Engineer: The target is a DUF7674 family protein from Listeria.

Target sequence: MTSEELNQRLLKNFPHLEESYQIEINWQDGDATGSQIVYSDIFTPFVTKSILSMNDQAVKTIFSFVEEILQLNDVYCTEVITVSVLENIQDLLQEESWAKDYMGNRTRELMMMLD

Starting minibinder: QALGLSESDKIIAIVLSIRALAKKYIELAEEGDEDEVFSEGGEEEFEEVARERFPDPEYVEQAVRTYRALVRRRRRRR

Here is the predicted structure of the unmutated complex.
């Protein structure tokens, strides 16, 4: 899967991130680094904010999306989720363990292997 | 056959191997010369390390992308 396709999936599921996405791609002059930066700088801050504000509907939607991406069985997509999203929120999830209840099975398996 | 690894399990193992290699190399390079880690020379040196570890060129390319992302994240946090 290409970075453009993975980024478009993000915006389809979370359209409120569109403004931040446009700022990011203009800064990067068309984004040669791809989805790892988009997810780390745009999606993960939204994930963190949703967890810290105790917004369980947002967290449920977030982890449903993450699970769908992991189920694609694509090395690039899995790497983006692992490095840009899950690794960055590991410490937060130890403090806010309620959020783990919304993880799908693939997400849980991957998180356990990161530890 | 006992427990054959599913395709998903193989993908996770590859991703975790790439991540571990990139993190280890960044840590070792920082012990020597931090400025070199953030240079184009550091990325080229890591690519050579990745070629020794991963026979599949596609995984070498993914490893370099991961290294680059981790380096950029450290630079932004500093």

All structures and binding effects here are predicted by computation, not measured.

What does mutating binder Ile12 to Lys do?

Analyst: Ile12 is in the binder's first helix, with no assignable contacts because the starting design has no reliable placement on the target. Predicted binding is about the same. The variant has no clear placement either, and the starting design remains the incumbent, the design to build on.

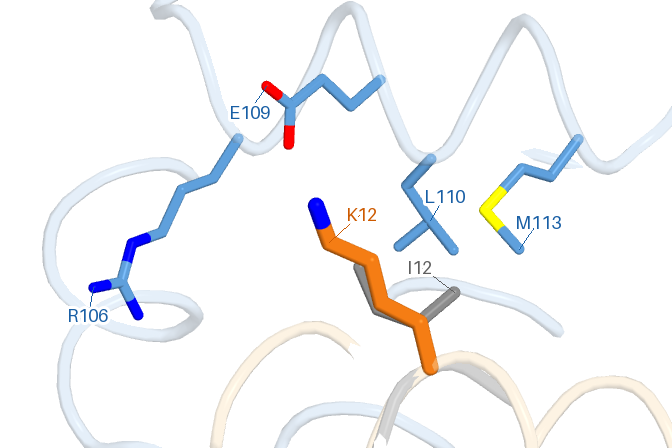
Ile12 to Lys, with the old side chain gray, the new one orange, and target Arg106, Glu109, Leu110 and Met113 blue. Here and below, any dashes link polar atoms that lie close in one sampled model; only those that persist from model to model count as bonds in the text.

Engineer: What about binder Arg73 to His, in the fourth helix?

Analyst: The arginine's partners are likewise unknown. Predicted binding is essentially unchanged, and trading the long cation for a mostly neutral ring leaves the placement unresolved.

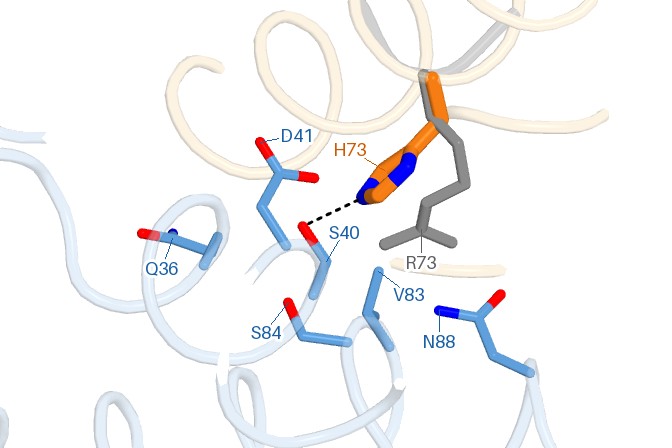
Arg73 to His, with target Val83, Ser84 and Asn88.

Engineer: And binder Val15 to Ile?

Analyst: This adds a carbon at a first-helix position with no established contacts. The variant is predicted to bind more weakly. Neither design docks convincingly, so the cause is unclear.

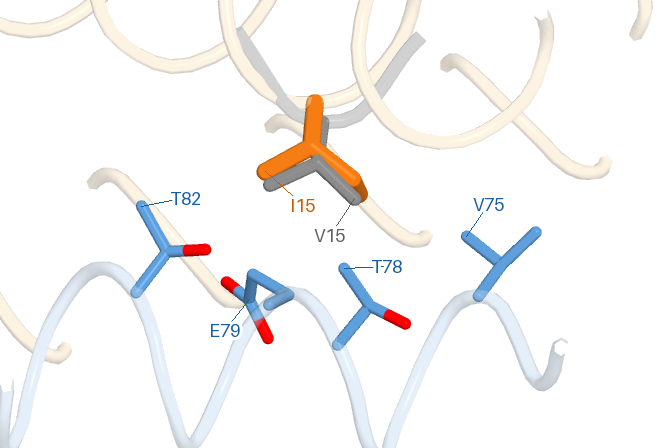
Val15 to Ile, with target Val75, Thr78, Glu79 and Thr82.

Engineer: How does binder Ile12 to Val fare?

Analyst: Ile12, still without defined partners, loses a carbon but stays hydrophobic. The variant is expected to bind about as well as the incumbent, and its position on the target stays uncertain.

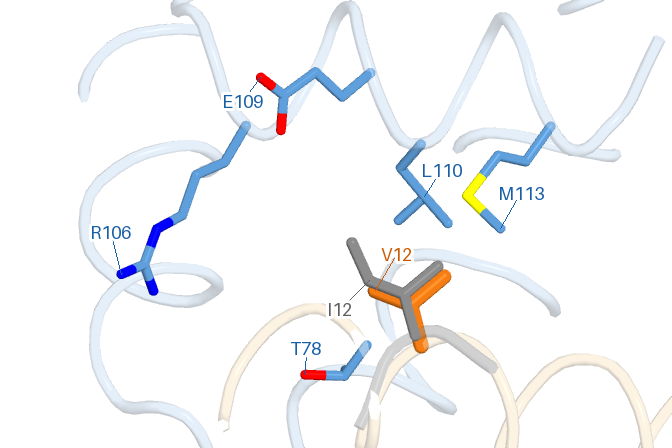
Ile12 to Val, with target Glu109, Leu110 and Met113.

Engineer: What happens with binder Ile18 to Ala?

Analyst: Ile18 is another first-helix residue with unknown contacts. This variant is predicted to bind more tightly and becomes the incumbent. The binder now adopts a definite placement, although Ala18 makes no consistent contact with the target. A smaller side chain may let the helices settle better, but the contacts do not explain the gain.

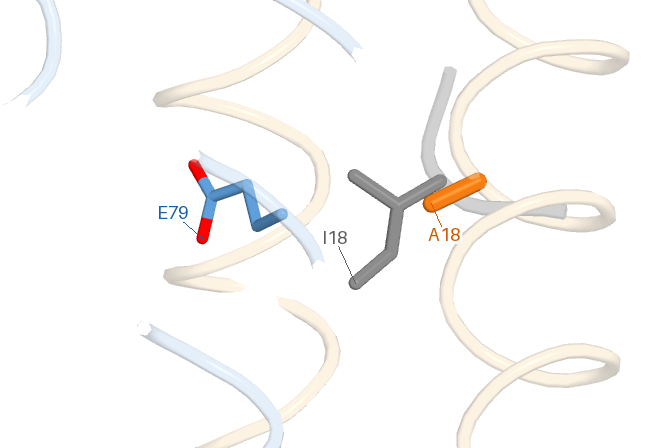
Ile18 to Ala, with target Glu79.

Engineer: With Ala18 in place, what about binder Arg76 to Tyr?

Analyst: Arg76, in the fourth helix, forms a salt bridge with target Asp41. The prediction is weaker binding. The placement becomes uncertain again, plausibly because a neutral ring cannot replace that charge pairing.

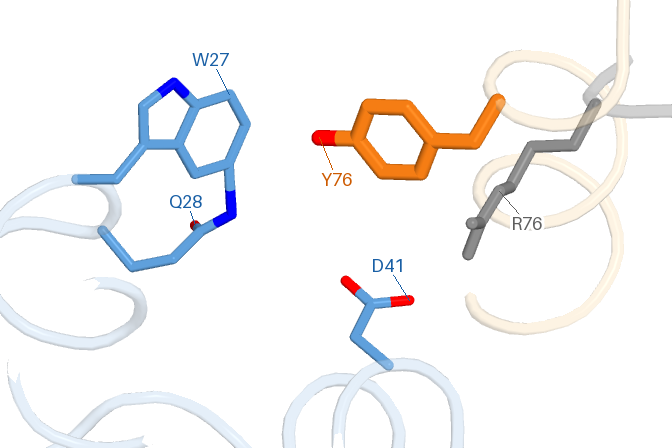
Arg76 to Tyr, with target Trp27, Gln28 and Asp41.

Engineer: And binder Arg65 to Lys?

Analyst: From the fourth helix, Arg65 rests against target Tyr76 and Glu79, forming a salt bridge with the latter. The lysine variant is predicted to bind more weakly and has no dependable placement. Since the charge is retained, arginine's reach or flat guanidinium group probably contributes something lysine lacks.

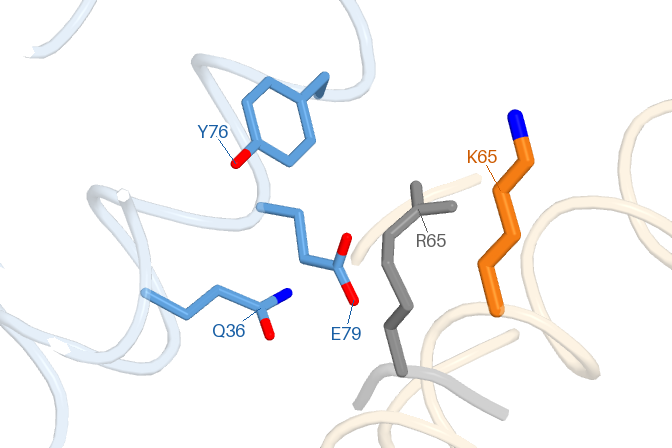
Arg65 to Lys, with target Gln36, Tyr76 and Glu79.

Engineer: What about binder Arg19 to Glu together with Arg65 to Ala?

Analyst: Arg19, in the first helix, pairs with target Glu87 and touches Leu114, while Arg65 meets target Tyr76 and Glu79. This variant is predicted to bind far more weakly. No clear docking survives. Glu19 may repel target Glu87, and alanine cannot form a salt bridge, but the two effects cannot be separated.

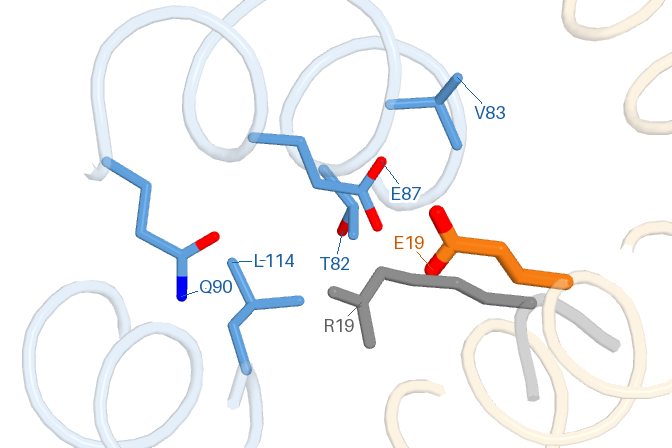
Arg19 to Glu, with target Val83, Glu87 and Leu114.

Engineer: What does binder Leu16 to Lys do?

Analyst: Leu16, in the first helix, lies against target Leu110 and Met113. Much weaker binding is predicted. The binder loses its defined placement, probably because burying a charge against this hydrophobic patch costs the lysine its water without supplying a partner.

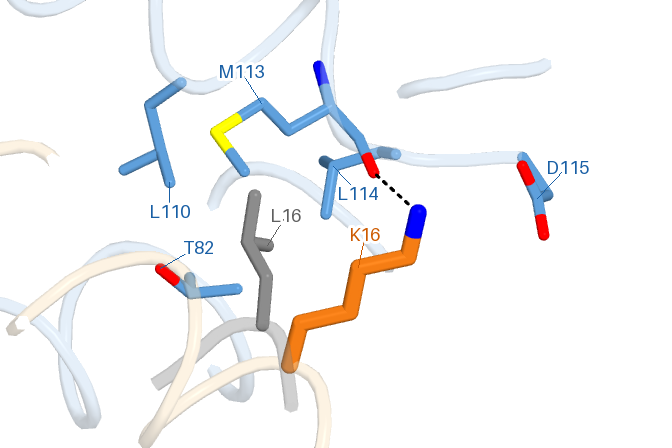
Leu16 to Lys, with target Leu110, Met113 and Leu114.

Engineer: And binder Leu16 to Phe with Thr66 to Val?

Analyst: Leu16 has those same contacts, and Thr66, in the fourth helix, only grazes target Glu79 and Val83. The variant is predicted to bind far more tightly and becomes the incumbent.

Phe16 sits against target Thr82, Met113 and Leu114, and Val66 makes fuller contact with target Glu79 and Val83. Binder Ile12 now reaches target Glu109, Leu110 and Met113, while binder Gln62 leaves target Val75. Better coverage of nonpolar surface is the likely reason, though neither mutation can be credited alone.

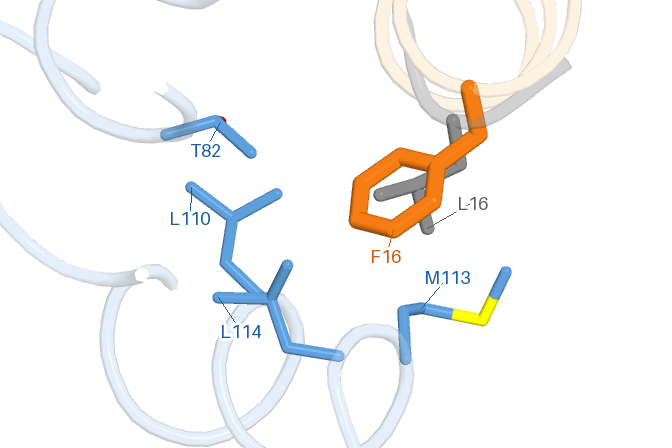
Leu16 to Phe, with target Thr82, Leu110, Met113 and Leu114.

Engineer: From there, what about binder Arg65 to Pro with Ala69 to Tyr?

Analyst: Arg65 still engages target Tyr76 and Glu79, and Ala69, a helical turn along, touches target Gln36. Together the mutations weaken predicted binding.

Pro65 only brushes target Gln36 and Glu79. Tyr69 contacts target Gln36, Ile37, Ser40 and Val83 and hydrogen-bonds to Asn88. Other contacts shift: binder Arg19 moves from target Leu114 to Val83, and binder Val66 loses target Val83. Proline may distort the helix, or the large ring may displace the binder.

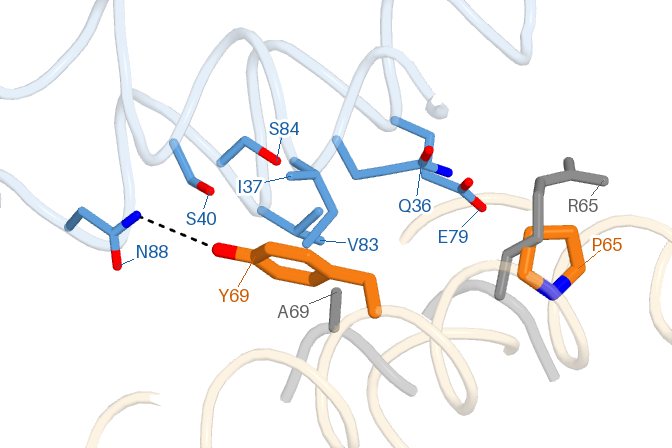
Arg65 to Pro and Ala69 to Tyr, with target Gln36, Ser40, Glu79, Val83 and Asn88.

Engineer: How about binder Lys23 to Thr with Arg73 to Asp?

Analyst: Lys23, in the first helix, and Arg73 both form salt bridges with target Glu87. Arg73 also hydrogen-bonds to target Asn88 and the Val83 backbone. The variant is expected to bind far more weakly, and it cannot be placed reliably. Removing both cations and putting an acid near target Glu87 probably turns attraction into repulsion.

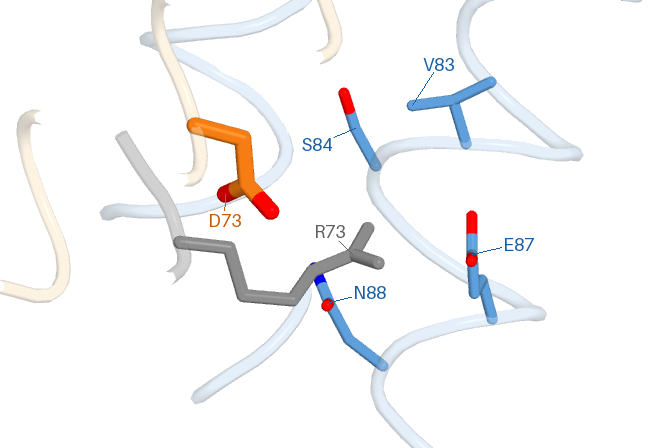
Arg73 to Asp, with target Val83, Ser84, Glu87 and Asn88.

Engineer: What does binder Arg65 to His do?

Analyst: It replaces the arginine lying along target Tyr76 and paired with Glu79. Predicted binding is far weaker. His65 makes only glancing contact with target Gln36 and Tyr76, and hydrogen bonds disappear between binder Gln62 and target Glu79 and between binder Arg72 and target Ser40. The shorter ring seems to give up arginine's interactions without providing its own.

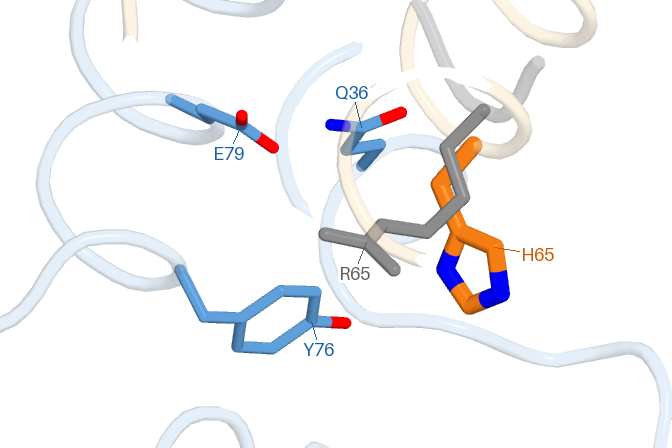
Arg65 to His, with target Gln36, Tyr76 and Glu79.

Engineer: And binder Lys23 to Gln?

Analyst: Lys23 has its salt bridge with target Glu87. Predicted binding hardly changes, so the incumbent stays. Gln23 has no lasting target contact, suggesting the bridge is dispensable, perhaps because binder Arg19 and Arg73 also pair with that glutamate. This points toward Asp73 as the main problem in the earlier pair, though Thr23 is not isolated.

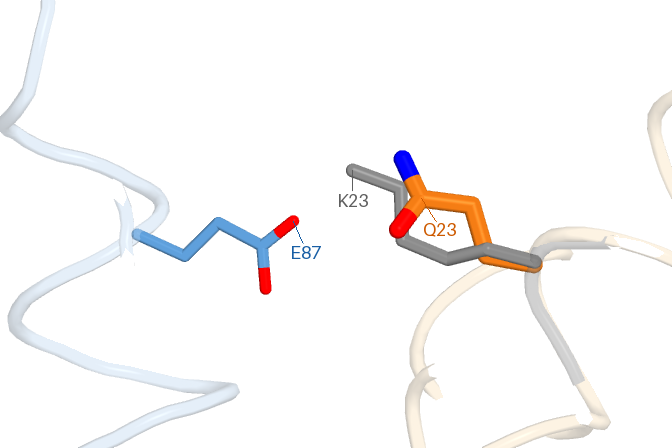
Lys23 to Gln, with target Glu87.

Engineer: What about binder Leu70 to Ser with Arg77 to Gln?

Analyst: Both are in the fourth helix, where Leu70 lightly touches target Val83 and Glu87 and Arg77 has no regular partner. The variant is predicted to bind more weakly. Neither new residue holds a target contact, binder Lys23 loses target Glu87, and binder Ala69 loses target Gln36. Leucine may help seat the helices, but losing Arg77's charge could matter too.

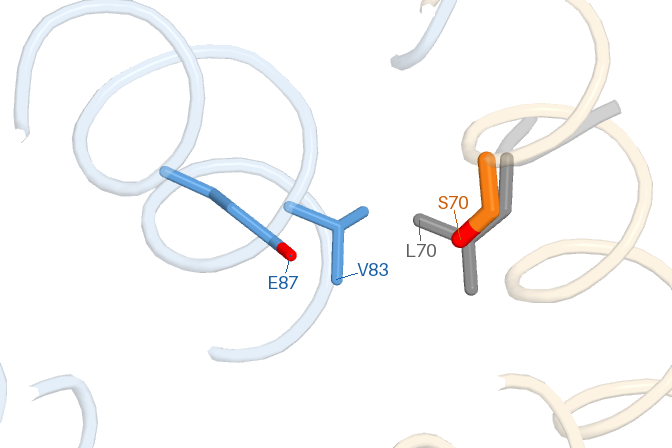
Leu70 to Ser, with target Val83 and Glu87.

Engineer: What happens with binder Arg65 to Glu?

Analyst: This reverses the charge of the residue that touches target Tyr76 and pairs with Glu79. The variant is predicted to bind more tightly and takes over as incumbent.

Glu65 nestles against target Gly34, Gln36 and Tyr76, hydrogen-bonding to Tyr76 and to the backbone of Ser35 and Gln36. Those last residues begin a target helix, where exposed amide groups suit a carboxylate. Lysine and histidine cannot offer that negative charge, which may explain the difference. Binder Arg19, Tyr59 and Gln62 also gain contact with target Val83, Val75 and Tyr76, respectively, although hydrogen bonds from binder Gln62 and Arg72 are lost.

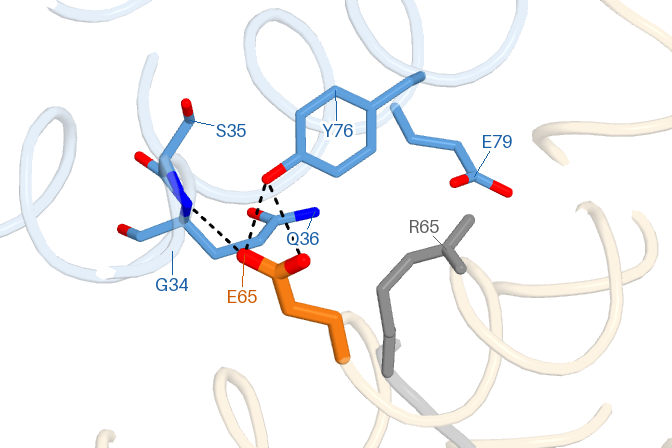
Arg65 to Glu, with target Gly34, Ser35, Gln36, Tyr76 and Glu79.

Engineer: With Glu65 kept, what does binder Ala69 to Tyr do alone?

Analyst: Ala69 rests on target Gln36. With tyrosine there, the design is predicted to bind far more weakly. The ring reaches target Gln36, Ser40 and Val83 and hydrogen-bonds to Asn88. However, binder Glu65 loses target Gly34 and its bond to the Ser35 backbone, and binder Arg19 loses target Leu114. The added bulk probably levers the binder away from more valuable contacts.

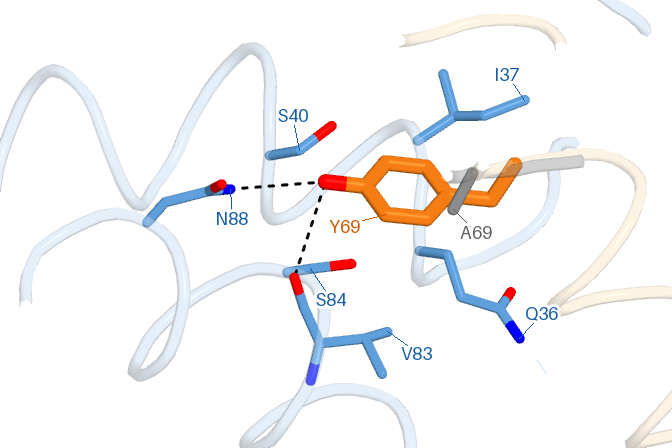
Ala69 to Tyr, with target Gln36, Ser40, Val83 and Asn88.

Engineer: And binder Ala69 to Tyr with Arg77 to Ala?

Analyst: In the incumbent, Ala69 touches target Gln36 and Arg77 has no stable partner. Predicted binding is again much weaker. Tyr69 meets target Gln36, Ser40 and Val83 without the hydrogen bond, and Ala77 stays unengaged. Binder Glu65 and Arg19 suffer the same losses as with tyrosine alone, so the ring is the likely cause.

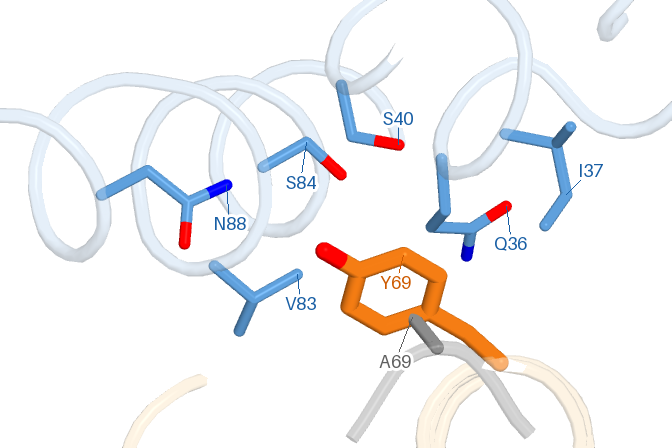
Ala69 to Tyr, with target Gln36, Ile37, Ser40 and Val83.

Engineer: Which design is best overall?

Analyst: The incumbent carrying Leu16 to Phe, Ile18 to Ala, Arg65 to Glu and Thr66 to Val. It is predicted to bind far more tightly than the start, with a confidently modelled interface.

Final sequence: QALGLSESDKIIAIVFSARALAKKYIELAEEGDEDEVFSEGGEEEFEEVARERFPDPEYVEQAVEVYRALVRRRRRRR

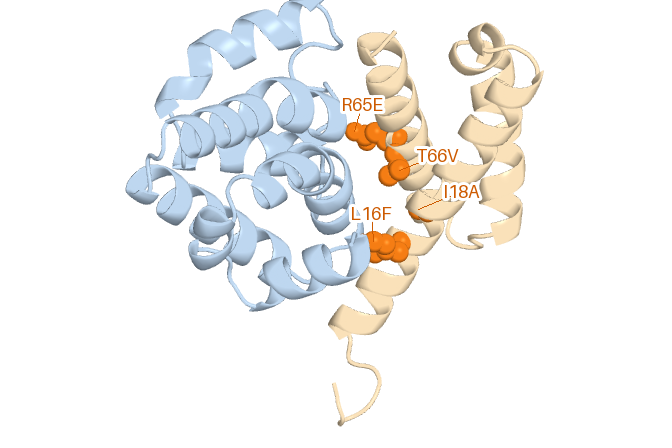
The final complex, with the target pale blue, the binder pale orange, and side chains that differ from the start as orange spheres.

Engineer: What does this target want from a binder?

Analyst: The predictions favor two helices presenting a hydrophobic center bordered by well-placed charges. In the binder's first helix, Ile11, Ile14 and Val15 cover the target around Val75, Thr78 and Thr82, while Ile12 and Phe16 cover target Leu110, Met113 and Leu114. Alanine is preferred to isoleucine at binder position 18. In the fourth helix, Val66 and Leu70 supply nonpolar contact with target Val83.

The favored charges are binder Arg19 and Arg73 facing target Glu87, Arg72 and Arg76 facing target Asp41, and Glu65 accepting hydrogen bonds from the target backbone at Ser35 and Gln36. Binder position 23 tolerates glutamine.

The predictions argue against lysine at binder position 16, lysine or histidine at 65, and tyrosine at 76. Acids at 19 or 73, proline at 65 and serine at 70 also look unfavorable, though only from paired mutations. Position 69 appears best kept small, since tyrosine there adds contacts of its own while disturbing others.